A nanobody against a Pseudomonas DUF695 protein

The surface this nanobody covers on the DUF695 domain-containing protein from Pseudomonas is made of several strands, part of a helix and the nearby loops. It mixes hydrophobic side chains with glutamates and exposed backbone. All structures and binding effects described here come from calculation, and experiments would be needed to confirm them.

The target sequence is: MSLELHLEADKRLTTALLGRLLEGLAGAEMAPASGGLQATFPSGLSLDNEDSNLEPEIRAEDRKGCDFAVGLRCYLRIKGPEPEGHSALDDLRRLLDSIAQNSEALFILSFQYESTLYWRDADGLHEA

The starting nanobody is: EVQLVESGGGLVQAGGSLRLSCVASGINLENHFLAWYRQPPGNERDWVATIVLSAATYADSVKGRFTVSRDNAKNTLYLQMNSLEPEDTATYYCWDLNGSIWGQGTLVTVSS

Backbone model:
């Protein structure tokens, strides 16, 4: 059983920057992947970059007032059971904090493009 | 030990409403990804709704009729089911994704 999340970010979050940020996160492991970026976290959170069918309009229905052009999409999956001492939500927060601290990228993270869990606008990073 | 216990199921006429509860013990659900699934008689378990923090998403078949919610103080997950249809007849299970733990289920029967 797993859950899907979608990160939509503007062009300020590049695949190259995201890869560098992931390498800097404790416990995150980059996997070999042709044509994309793949990472796994100690909690079982995984991330795959979705780079081949990029549409600039935000797909998330609950946009929280965001209106930026999408330049990067990532597909995240959460799968339990979490190993003791690890939390998918904590790993996700660390990733999003890192993006916010190391870029001006605007982004929205949603459940299946419907309900928004996190977003970053000009005022900062917000949680639902 | 860790348990999830559903309640609130029963027999209801089409068009009616029910509220299901899922109470957790031995685990704090506050920052967990929680879901409702249902298993119609003779069928596989189908996803119904997921919630984390205040964000929720729903299967197309229940959008606008069902609402998932949580009460962290009571360590409880809820499913409010409105405008029930006979095809909603199923055993309903709560699921904690983070712990990979299922409840025992509560039966909902919707009569025409």
């Amino acid at each position: 059983m797993s859950l899907e999340l979608h990160l939509e970010a503007d062009k300020r979050l590049t695949t190259a920057l995201l890869g560098r940020l992931l390498e800097g996160l404790a416990g995150a492991e980059m996997a070999p992947a042709s044509g994309g970026l793949q990472a796994t976290f100690p909690s079982g959170l995984s991330l795959d970059n979705e780079d081949s069918n990029l549409e600039p309009e935000i797909r998330a229905e609950d946009r929280k007032g965001c209106d930026f052009a999408v330049g990067l999409r990532c597909y995240l999956r959460i799968k339990g059971p979490e190993p003791e001492g690890h939390s998918a939500l904590d790993d996700l927060r660390r990733l999003l904090d890192s993006i916010a601290q190391n870029s001006e990228a605007l982004f929205i993270l949603s459940f299946q493009y419907e309900s928004t869990l996190y977003w970053r606008d000009a005022d900062g990073l917000h949680e639902a | 030990e860790v348990q999830l216990v559903e309640s609130g199921g029963g027999l209801v006429q089409a068009g009616g409403s029910l509220r299901l509860s899922c109470v957790a013990s031995g685990i704090n659900l506050e920052n967990h990804f929680l879901a409702w699934y249902r298993q119609p008689p003779g069928n596989e378990r189908d996803w119904v709704a997921t919630i984390v923090l205040s964000a929720a998403t729903y299967a197309d078949s229940v959008k606008g009729r069902f609402t998932v919610s949580r009460d962290n103080a009571k360590n409880t997950l809820y499913l409010q089911m409105n405008s029930l249809e006979p095809e909603d007849t199923a055993t309903y299970y709560c699921w904690d994704l983070n712990g990979s733990i299922w409840g025992q289920g509560t039966l909902v029967t919707v009569s025409s």

Residues are numbered sequentially along each chain, not by an antibody scheme. At the start, the binder's first variable loop, CDR1, meets target Leu3, Ile78 and Leu89. CDR2 lies along target Phe111, Glu114, Ser115 and Leu117, while CDR3 reaches the target's amino terminus and its stretch from Ile78 to Glu82. Each round is compared with the working design, meaning the best one so far.

Round one puts serine in place of Ala56 and alanine in place of Leu97. The pair is predicted to be harmless but no improvement, and is not kept. In CDR2, position 56 retains its backbone hydrogen bond to target Ser115. In CDR3, alanine still touches target Leu3 but gives up Ser2, Ile78 and Lys79. A new backbone hydrogen bond to target Gly80, with added packing by binder Trp95 and Ser100, may offset the loss.

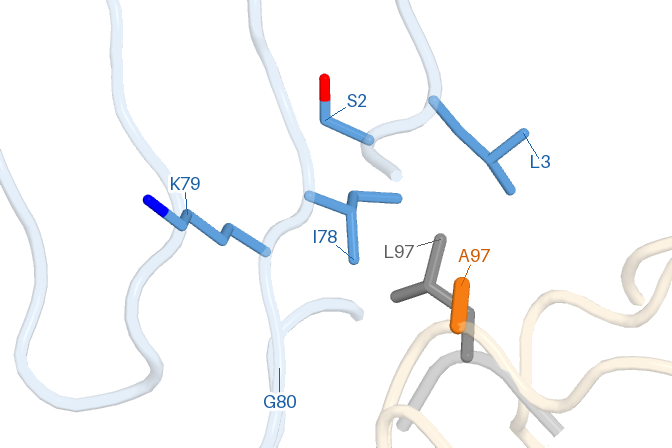
Alanine (new, orange) in place of Leu97 (old, gray), with target Ser2, Leu3, Ile78, Lys79 and Gly80 in blue. In every panel, a dashed line is a polar contact in that particular model; a bond that most other predictions lack is treated as absent in the text.

Round two tries isoleucine in place of Phe33 and valine in place of Ala55. This is predicted to be helpful, and both enter the working design. Ile33 in CDR1 meets the same target residues as the ring did: Leu3, Ile78 and Leu89. Val55 keeps target Leu117 and also reaches Ser115. Branched aliphatic groups may fit this surface more closely, although binder Asn31 and Leu53 lose contact with target Leu89. Neither substitution can be credited alone.

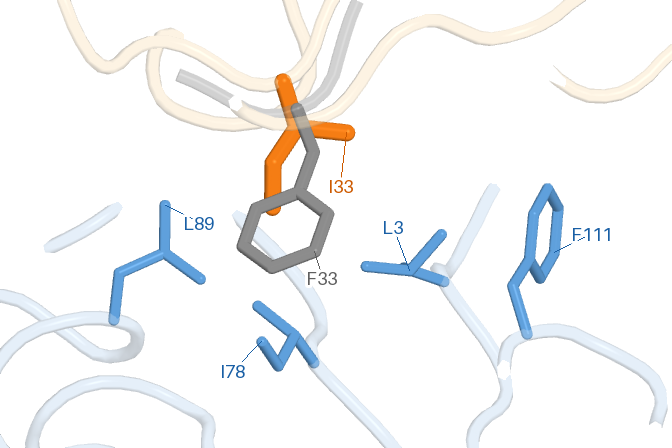
Isoleucine in place of Phe33, among target Leu3, Ile78, Leu89 and Phe111.

In round three, methionine in place of Val55 and isoleucine in place of Leu97 are predicted to be very harmful. Met55 loses target Leu117. Ile97 trades packing against target Ser2, Leu3 and Ile78 for a backbone hydrogen bond to Gly80, perhaps because it branches closer to the main chain than leucine. The Ala56 hydrogen bond also goes, as does a salt bridge from binder Lys63 to target Glu114. Both substitutions are dropped.

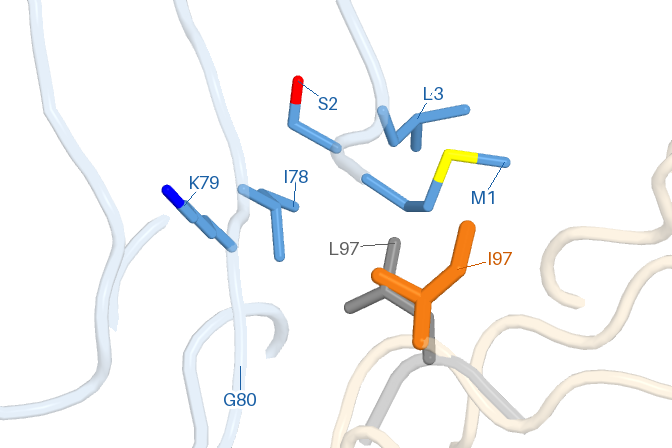
Isoleucine in place of Leu97, near target Ser2, Leu3, Ile78 and Gly80.

Round four brings isoleucine in place of Val52 and glutamine in place of Thr57, both in CDR2. Together they are predicted to be helpful, and they join the working design. Ile52, larger by one carbon, adds target Phe111 to its contacts with Leu3 and Leu117. Where threonine rests only on target Phe111, glutamine also reaches Glu114 and hydrogen bonds to Ser115. Binder Ser100 gains a hydrogen bond to the backbone of target Gly80. These gains apparently outweigh losing the Ala56 hydrogen bond and the Lys63 salt bridge.

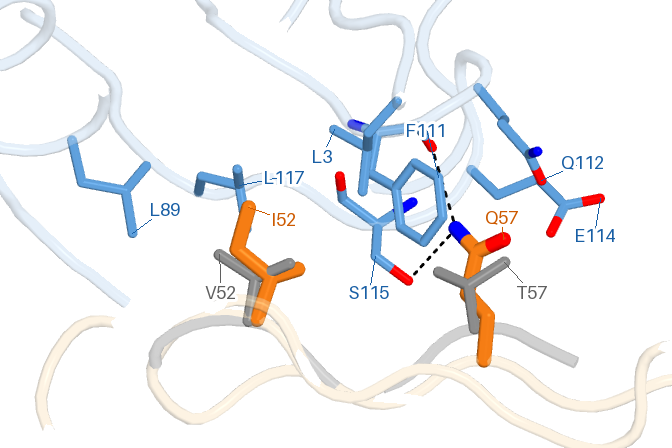
Isoleucine in place of Val52 and glutamine in place of Thr57, with target Leu3, Phe111, Glu114, Ser115 and Leu117.

With glutamine in place of Leu97 and histidine in place of Ser100, round five is predicted to be strongly harmful and is set aside. Gln97 hydrogen bonds to the backbone of target Met1 and Lys79 but stops packing against Ser2 and Ile78. His100 bonds to target Lys79 instead of Gly80, and binder Ile52 loses target Leu3. The new polar contacts seem a poor exchange for nonpolar packing.

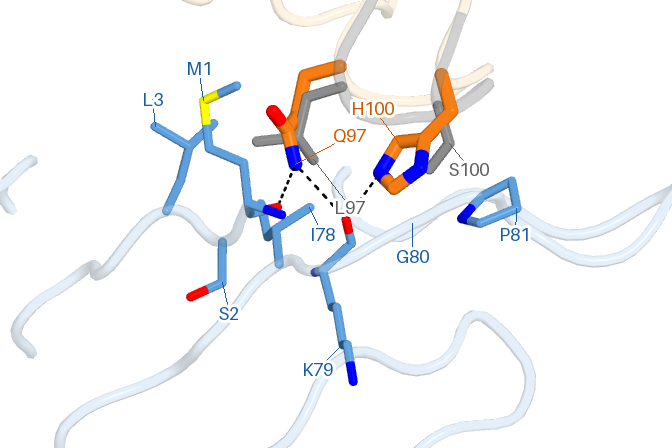
Glutamine in place of Leu97 and histidine in place of Ser100, beside target Met1, Leu3, Lys79 and Pro81.

Round six uses phenylalanine in place of both Val55 and Asn98. The combination is predicted to be very harmful and is discarded. Valine packs against target Ser115 and Leu117, and asparagine hydrogen bonds to target Glu82. The variant cannot be placed reliably on the target, so no contacts explain the result.

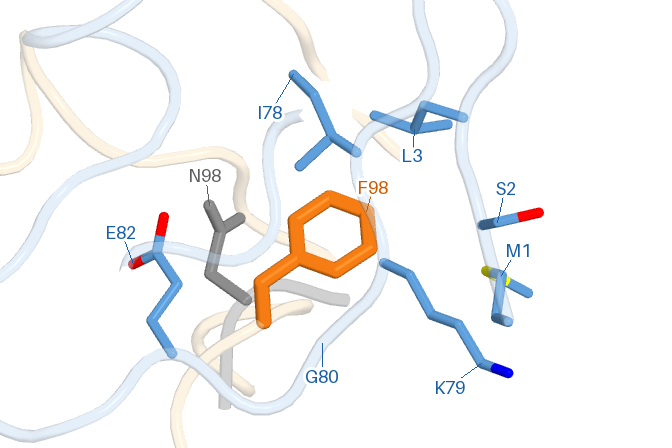
Phenylalanine in place of Asn98, with target Ile78, Gly80 and Glu82.

Round seven alters CDR1, with tryptophan in place of Asn31 and tyrosine in place of His32. Predicted to be severely harmful, the pair is not kept. Asn31 rests on target Leu89 in the current working design, whereas tryptophan only grazes it. Tyr32 loses histidine's faint contact with target Glu82, and binder Leu53 leaves target Glu127. The rings appear to add bulk without finding a surface to cover.

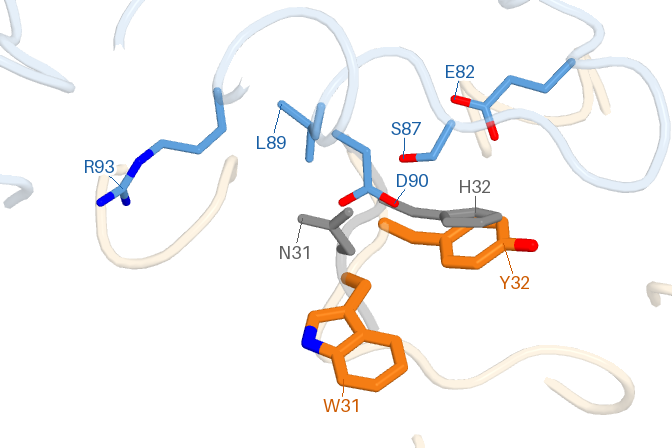
Tryptophan in place of Asn31 and tyrosine in place of His32, near target Glu82 and Leu89.

Arginine in place of Gln57 and glycine in place of Ser100 make up round eight, which is predicted to be harmful and is rejected. Arg57 forms a salt bridge with target Glu114 and hydrogen bonds to Gln112 instead of Ser115. Glycine loses the bond to target Gly80 and most contact with Pro81, while binder Ile52 leaves target Leu3. The added charge pair seems insufficient to cover these losses.

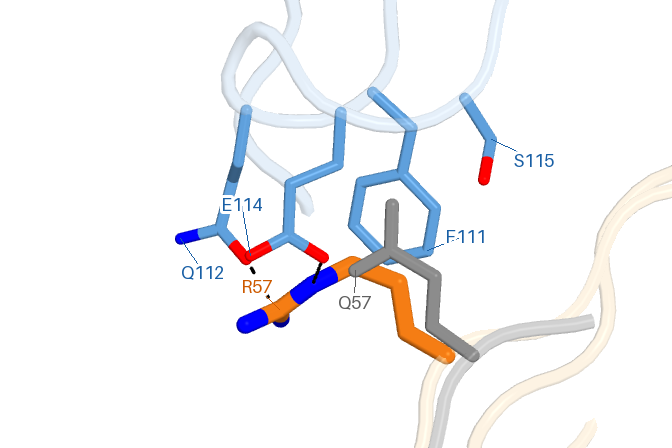
Arginine in place of Gln57, beside target Phe111, Gln112, Glu114 and Ser115.

Round nine has aspartate in place of Asn31 and proline in place of Ile52. It is predicted to be very harmful, and the working design stands. The binder sits differently, with Asp31 off target Leu89 and Pro52 keeping target Phe111 but losing Leu3 and Leu117. Proline restricts the backbone and lacks an amide hydrogen, so it may distort CDR2.

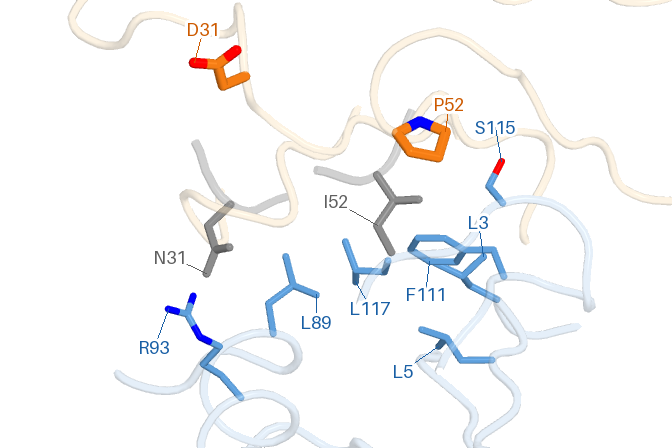
Aspartate in place of Asn31 and proline in place of Ile52, with target Leu3, Leu89, Phe111 and Leu117.

In round ten, tyrosine in place of Asn31 and tryptophan in place of Leu97 are predicted to be strongly harmful, and neither stays. Tyr31 hardly reaches target Leu89. Trp97 keeps target Ser2 and Leu3 and gains Met1, but loses Ile78, suggesting that the broad ring cannot settle where leucine does.

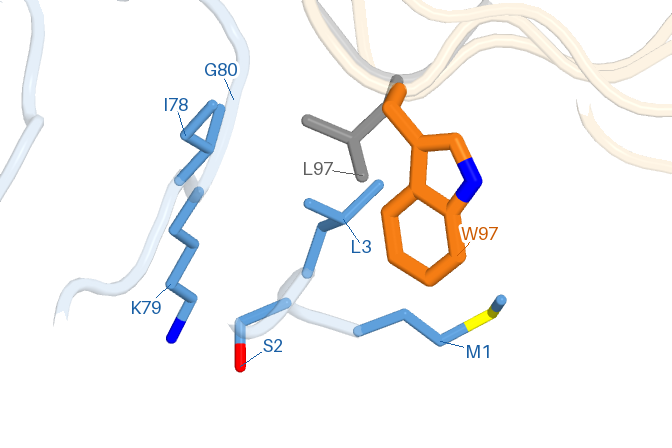
Tryptophan in place of Leu97, near target Met1, Ser2, Leu3 and Ile78.

Round eleven puts aspartate in place of both Asn31 and Ser100. This is predicted to be harmless, with no gain to carry forward. Contact with target Leu89 fades, and Asp100 lies against target Gly80 and Pro81 without serine's hydrogen bond. New hydrogen bonds from binder Gln57 and the restored Lys63 salt bridge may compensate. Tolerance of Asp31 here points to proline as the likelier problem in round nine.

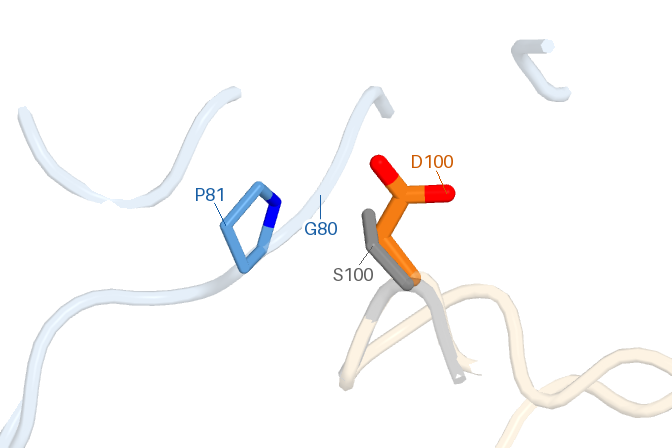
Aspartate in place of Ser100, beside target Gly80 and Pro81.

Histidine in place of Asn98 and leucine in place of Ser100 follow in round twelve. They are predicted to be very harmful and are dropped. His98 preserves asparagine's hydrogen bonding and packing with target Glu82, while Leu100 touches target Gly80 and Pro81 but loses the hydrogen bond. Round eleven tolerates that same loss, so the contacts do not explain the size of this effect.

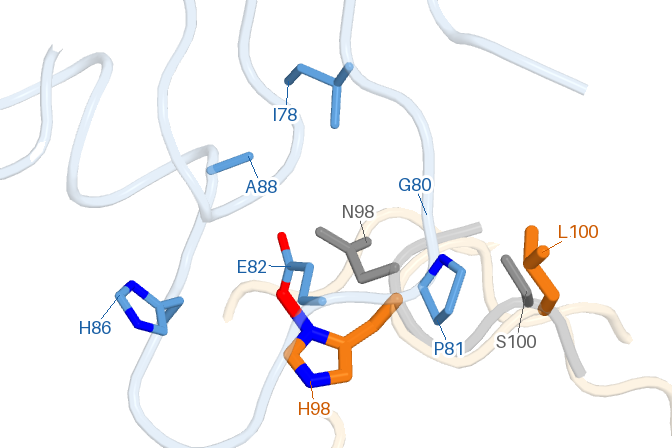
Histidine in place of Asn98 and leucine in place of Ser100, along target Gly80, Pro81 and Glu82.

Round thirteen, with histidine in place of Asn31 and valine in place of Asn98, is predicted to be harmless but no better, and is not adopted. His31 only brushes target Leu89, which binder Ile52 now contacts. Binder Leu97 loses target Leu3, and Ser100 loses its hydrogen bond. Val98 keeps the backbone pairing and packing with target Glu82, suggesting that asparagine's side-chain hydrogen bond is dispensable.

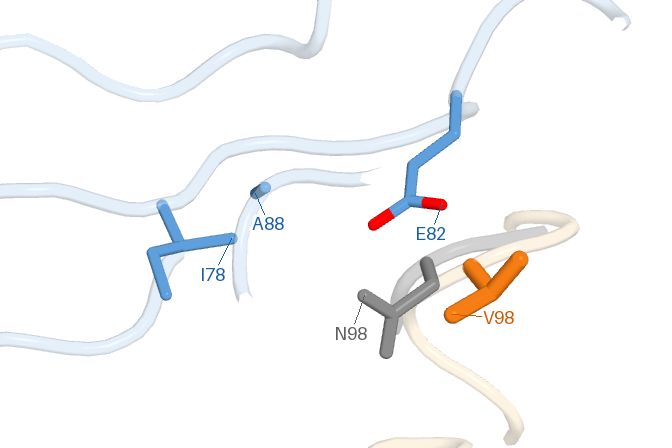
Valine in place of Asn98, with target Ile78, Glu82 and Ala88.

Round fourteen tests glutamine in place of Asn31 and asparagine in place of Ser54. The pair is predicted to be neutral, leaving the working design unchanged. Gln31 makes only glancing contact with target Leu89 and Asp90, and Asn54 loses serine's hydrogen bond to the backbone of target Ala128. The original contacts probably contribute little.

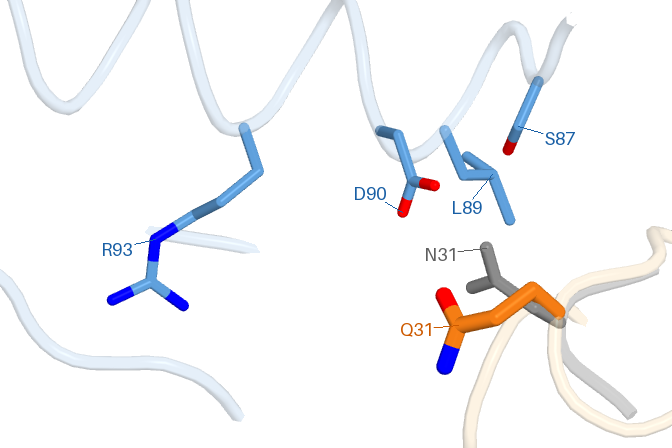
Glutamine in place of Asn31, near target Leu89, Asp90 and Arg93.

In round fifteen, arginine in place of Ser54 and isoleucine in place of Val55 are predicted to be harmless, without an advantage worth keeping. Arg54 gives up the bond to target Ala128 and forms no salt bridge with nearby Glu127. Ile55 retains target Ser115 and Leu117 and extends to Ala128, consistent with a site that suits branched aliphatic groups.

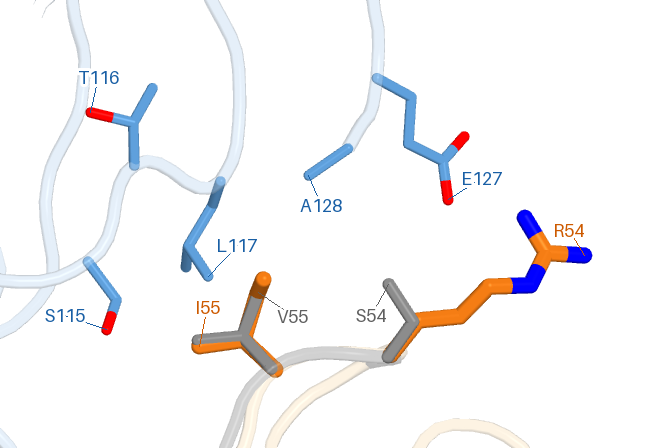
Arginine in place of Ser54 and isoleucine in place of Val55, beside target Ser115, Leu117, Glu127 and Ala128.

Round sixteen sets tryptophan in place of Leu53 and valine in place of Trp95. The result is predicted to be severely harmful and is discarded. Trp53 keeps target Tyr118 and exchanges Glu127 for Leu89, Arg93 and Leu117, while Val95 still touches target Met1. However, binder Ile52 loses target Leu3, and binder Leu97 loses target Ser2 and Ile78. Wider contact in one place may come at the expense of fit elsewhere.

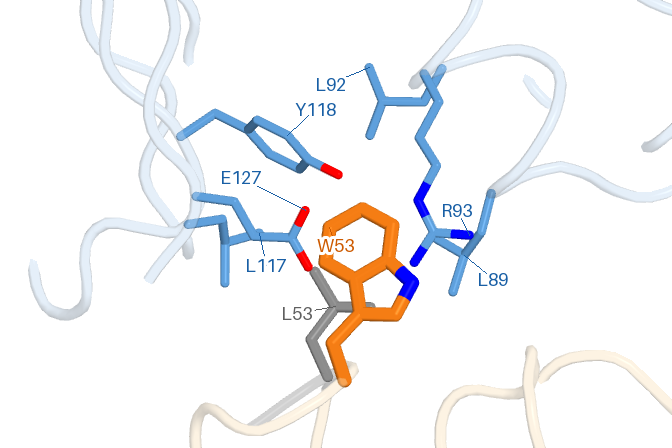
Tryptophan in place of Leu53, among target Leu89, Arg93, Leu117 and Tyr118.

For round seventeen, threonine goes in place of Leu97 and tryptophan in place of Ser100. These are predicted to be very harmful and are not retained. Thr97 holds target Ile78 but loses Ser2 and Leu3, and the binder's framework Tyr37 leaves target Met1. Trp100 spreads over target Lys79 to Pro81 without serine's hydrogen bond. Poorer coverage of the target's amino terminus is a plausible cause.

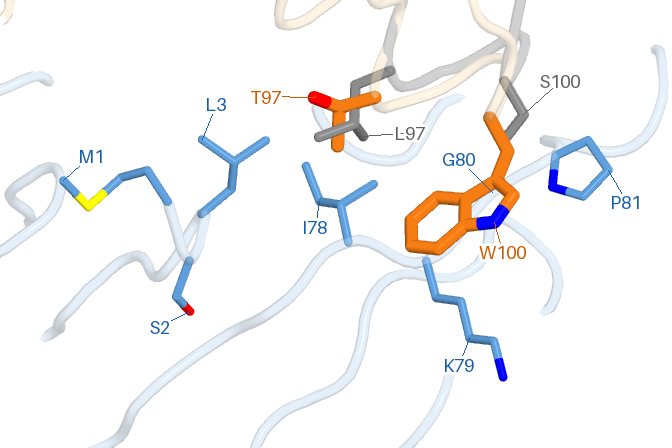
Threonine in place of Leu97 and tryptophan in place of Ser100, with target Met1 to Leu3 and Ile78 to Pro81.

Round eighteen introduces glutamate in place of Asn31 and arginine in place of Ile33. It is predicted to be strongly harmful and is rejected. No dependable arrangement of the complex emerges, so the new contacts are unknown. Ile33 sits against target Leu3, Ile78 and Leu89, where burying a charge would probably be costly.

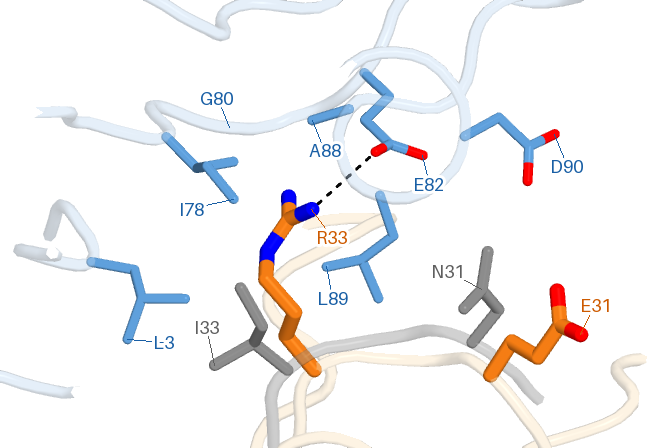
Glutamate in place of Asn31 and arginine in place of Ile33, with target Leu3, Ile78 and Leu89.

In round nineteen, tyrosine in place of Gln57 and alanine in place of Leu97 are predicted to be very harmful, and both are dropped. The modelled complex is too uncertain to show what replaces glutamine's bond to target Ser115 or leucine's packing. Ala97 is tolerated in round one, but in a different background, so tyrosine cannot be blamed alone.

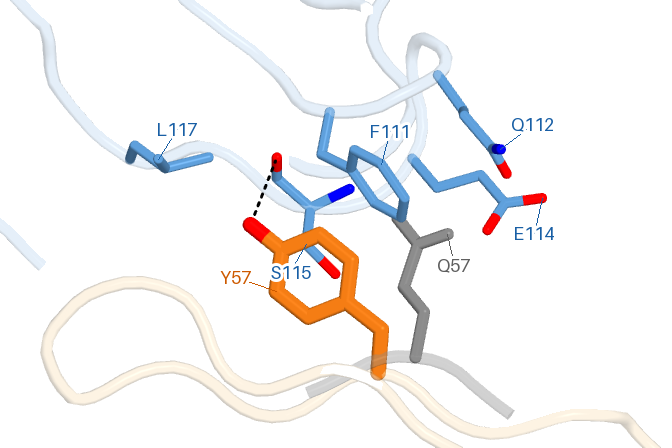
Tyrosine in place of Gln57, with target Phe111, Glu114 and Ser115.

The best design overall is the working design from round four, carrying Ile33, Ile52, Val55 and Gln57. It is predicted to bind better than the start, and its interface is modelled with confidence.

Its sequence is: EVQLVESGGGLVQAGGSLRLSCVASGINLENHILAWYRQPPGNERDWVATIILSVAQYADSVKGRFTVSRDNAKNTLYLQMNSLEPEDTATYYCWDLNGSIWGQGTLVTVSS

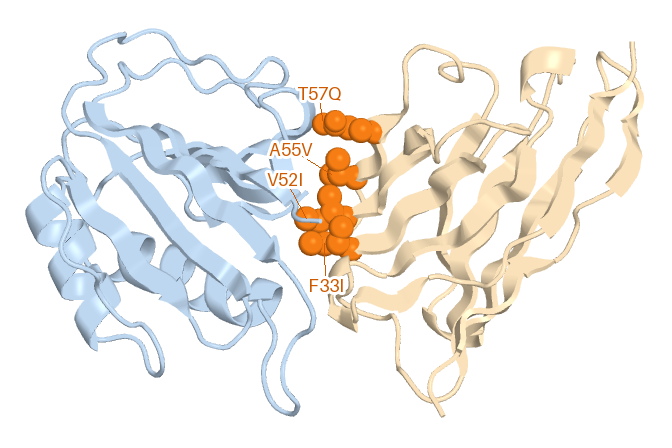
The final complex, with the target pale blue, the binder pale orange and the substituted side chains as orange spheres.

The predictions favor medium-sized aliphatic side chains over the target's hydrophobic patch: binder Ile33 against target Leu3, Ile78 and Leu89, binder Ile52 against target Leu3, Phe111 and Leu117, and valine or isoleucine at 55 against target Leu117. They also favor keeping binder Leu97, which spans target Leu3 and Ile78, and the favored design covers target Met1 with binder Tyr37, Trp95 and Trp102. Around this patch, they prefer glutamine at 57 near target Ser115, backbone pairing from position 98 to target Glu82, and a small polar residue at 100. Binder positions 31 and 54 accept several polar alternatives.

Because the substitutions come in pairs, these individual preferences remain inferences. With that caution, the predictions argue against charge at binder position 33, proline at 52, polar replacements at 97, and large aromatic groups at 31, 97 or 100. They give little reason to add a hydrogen bond or salt bridge at the cost of packing on target Leu3 and Ile78.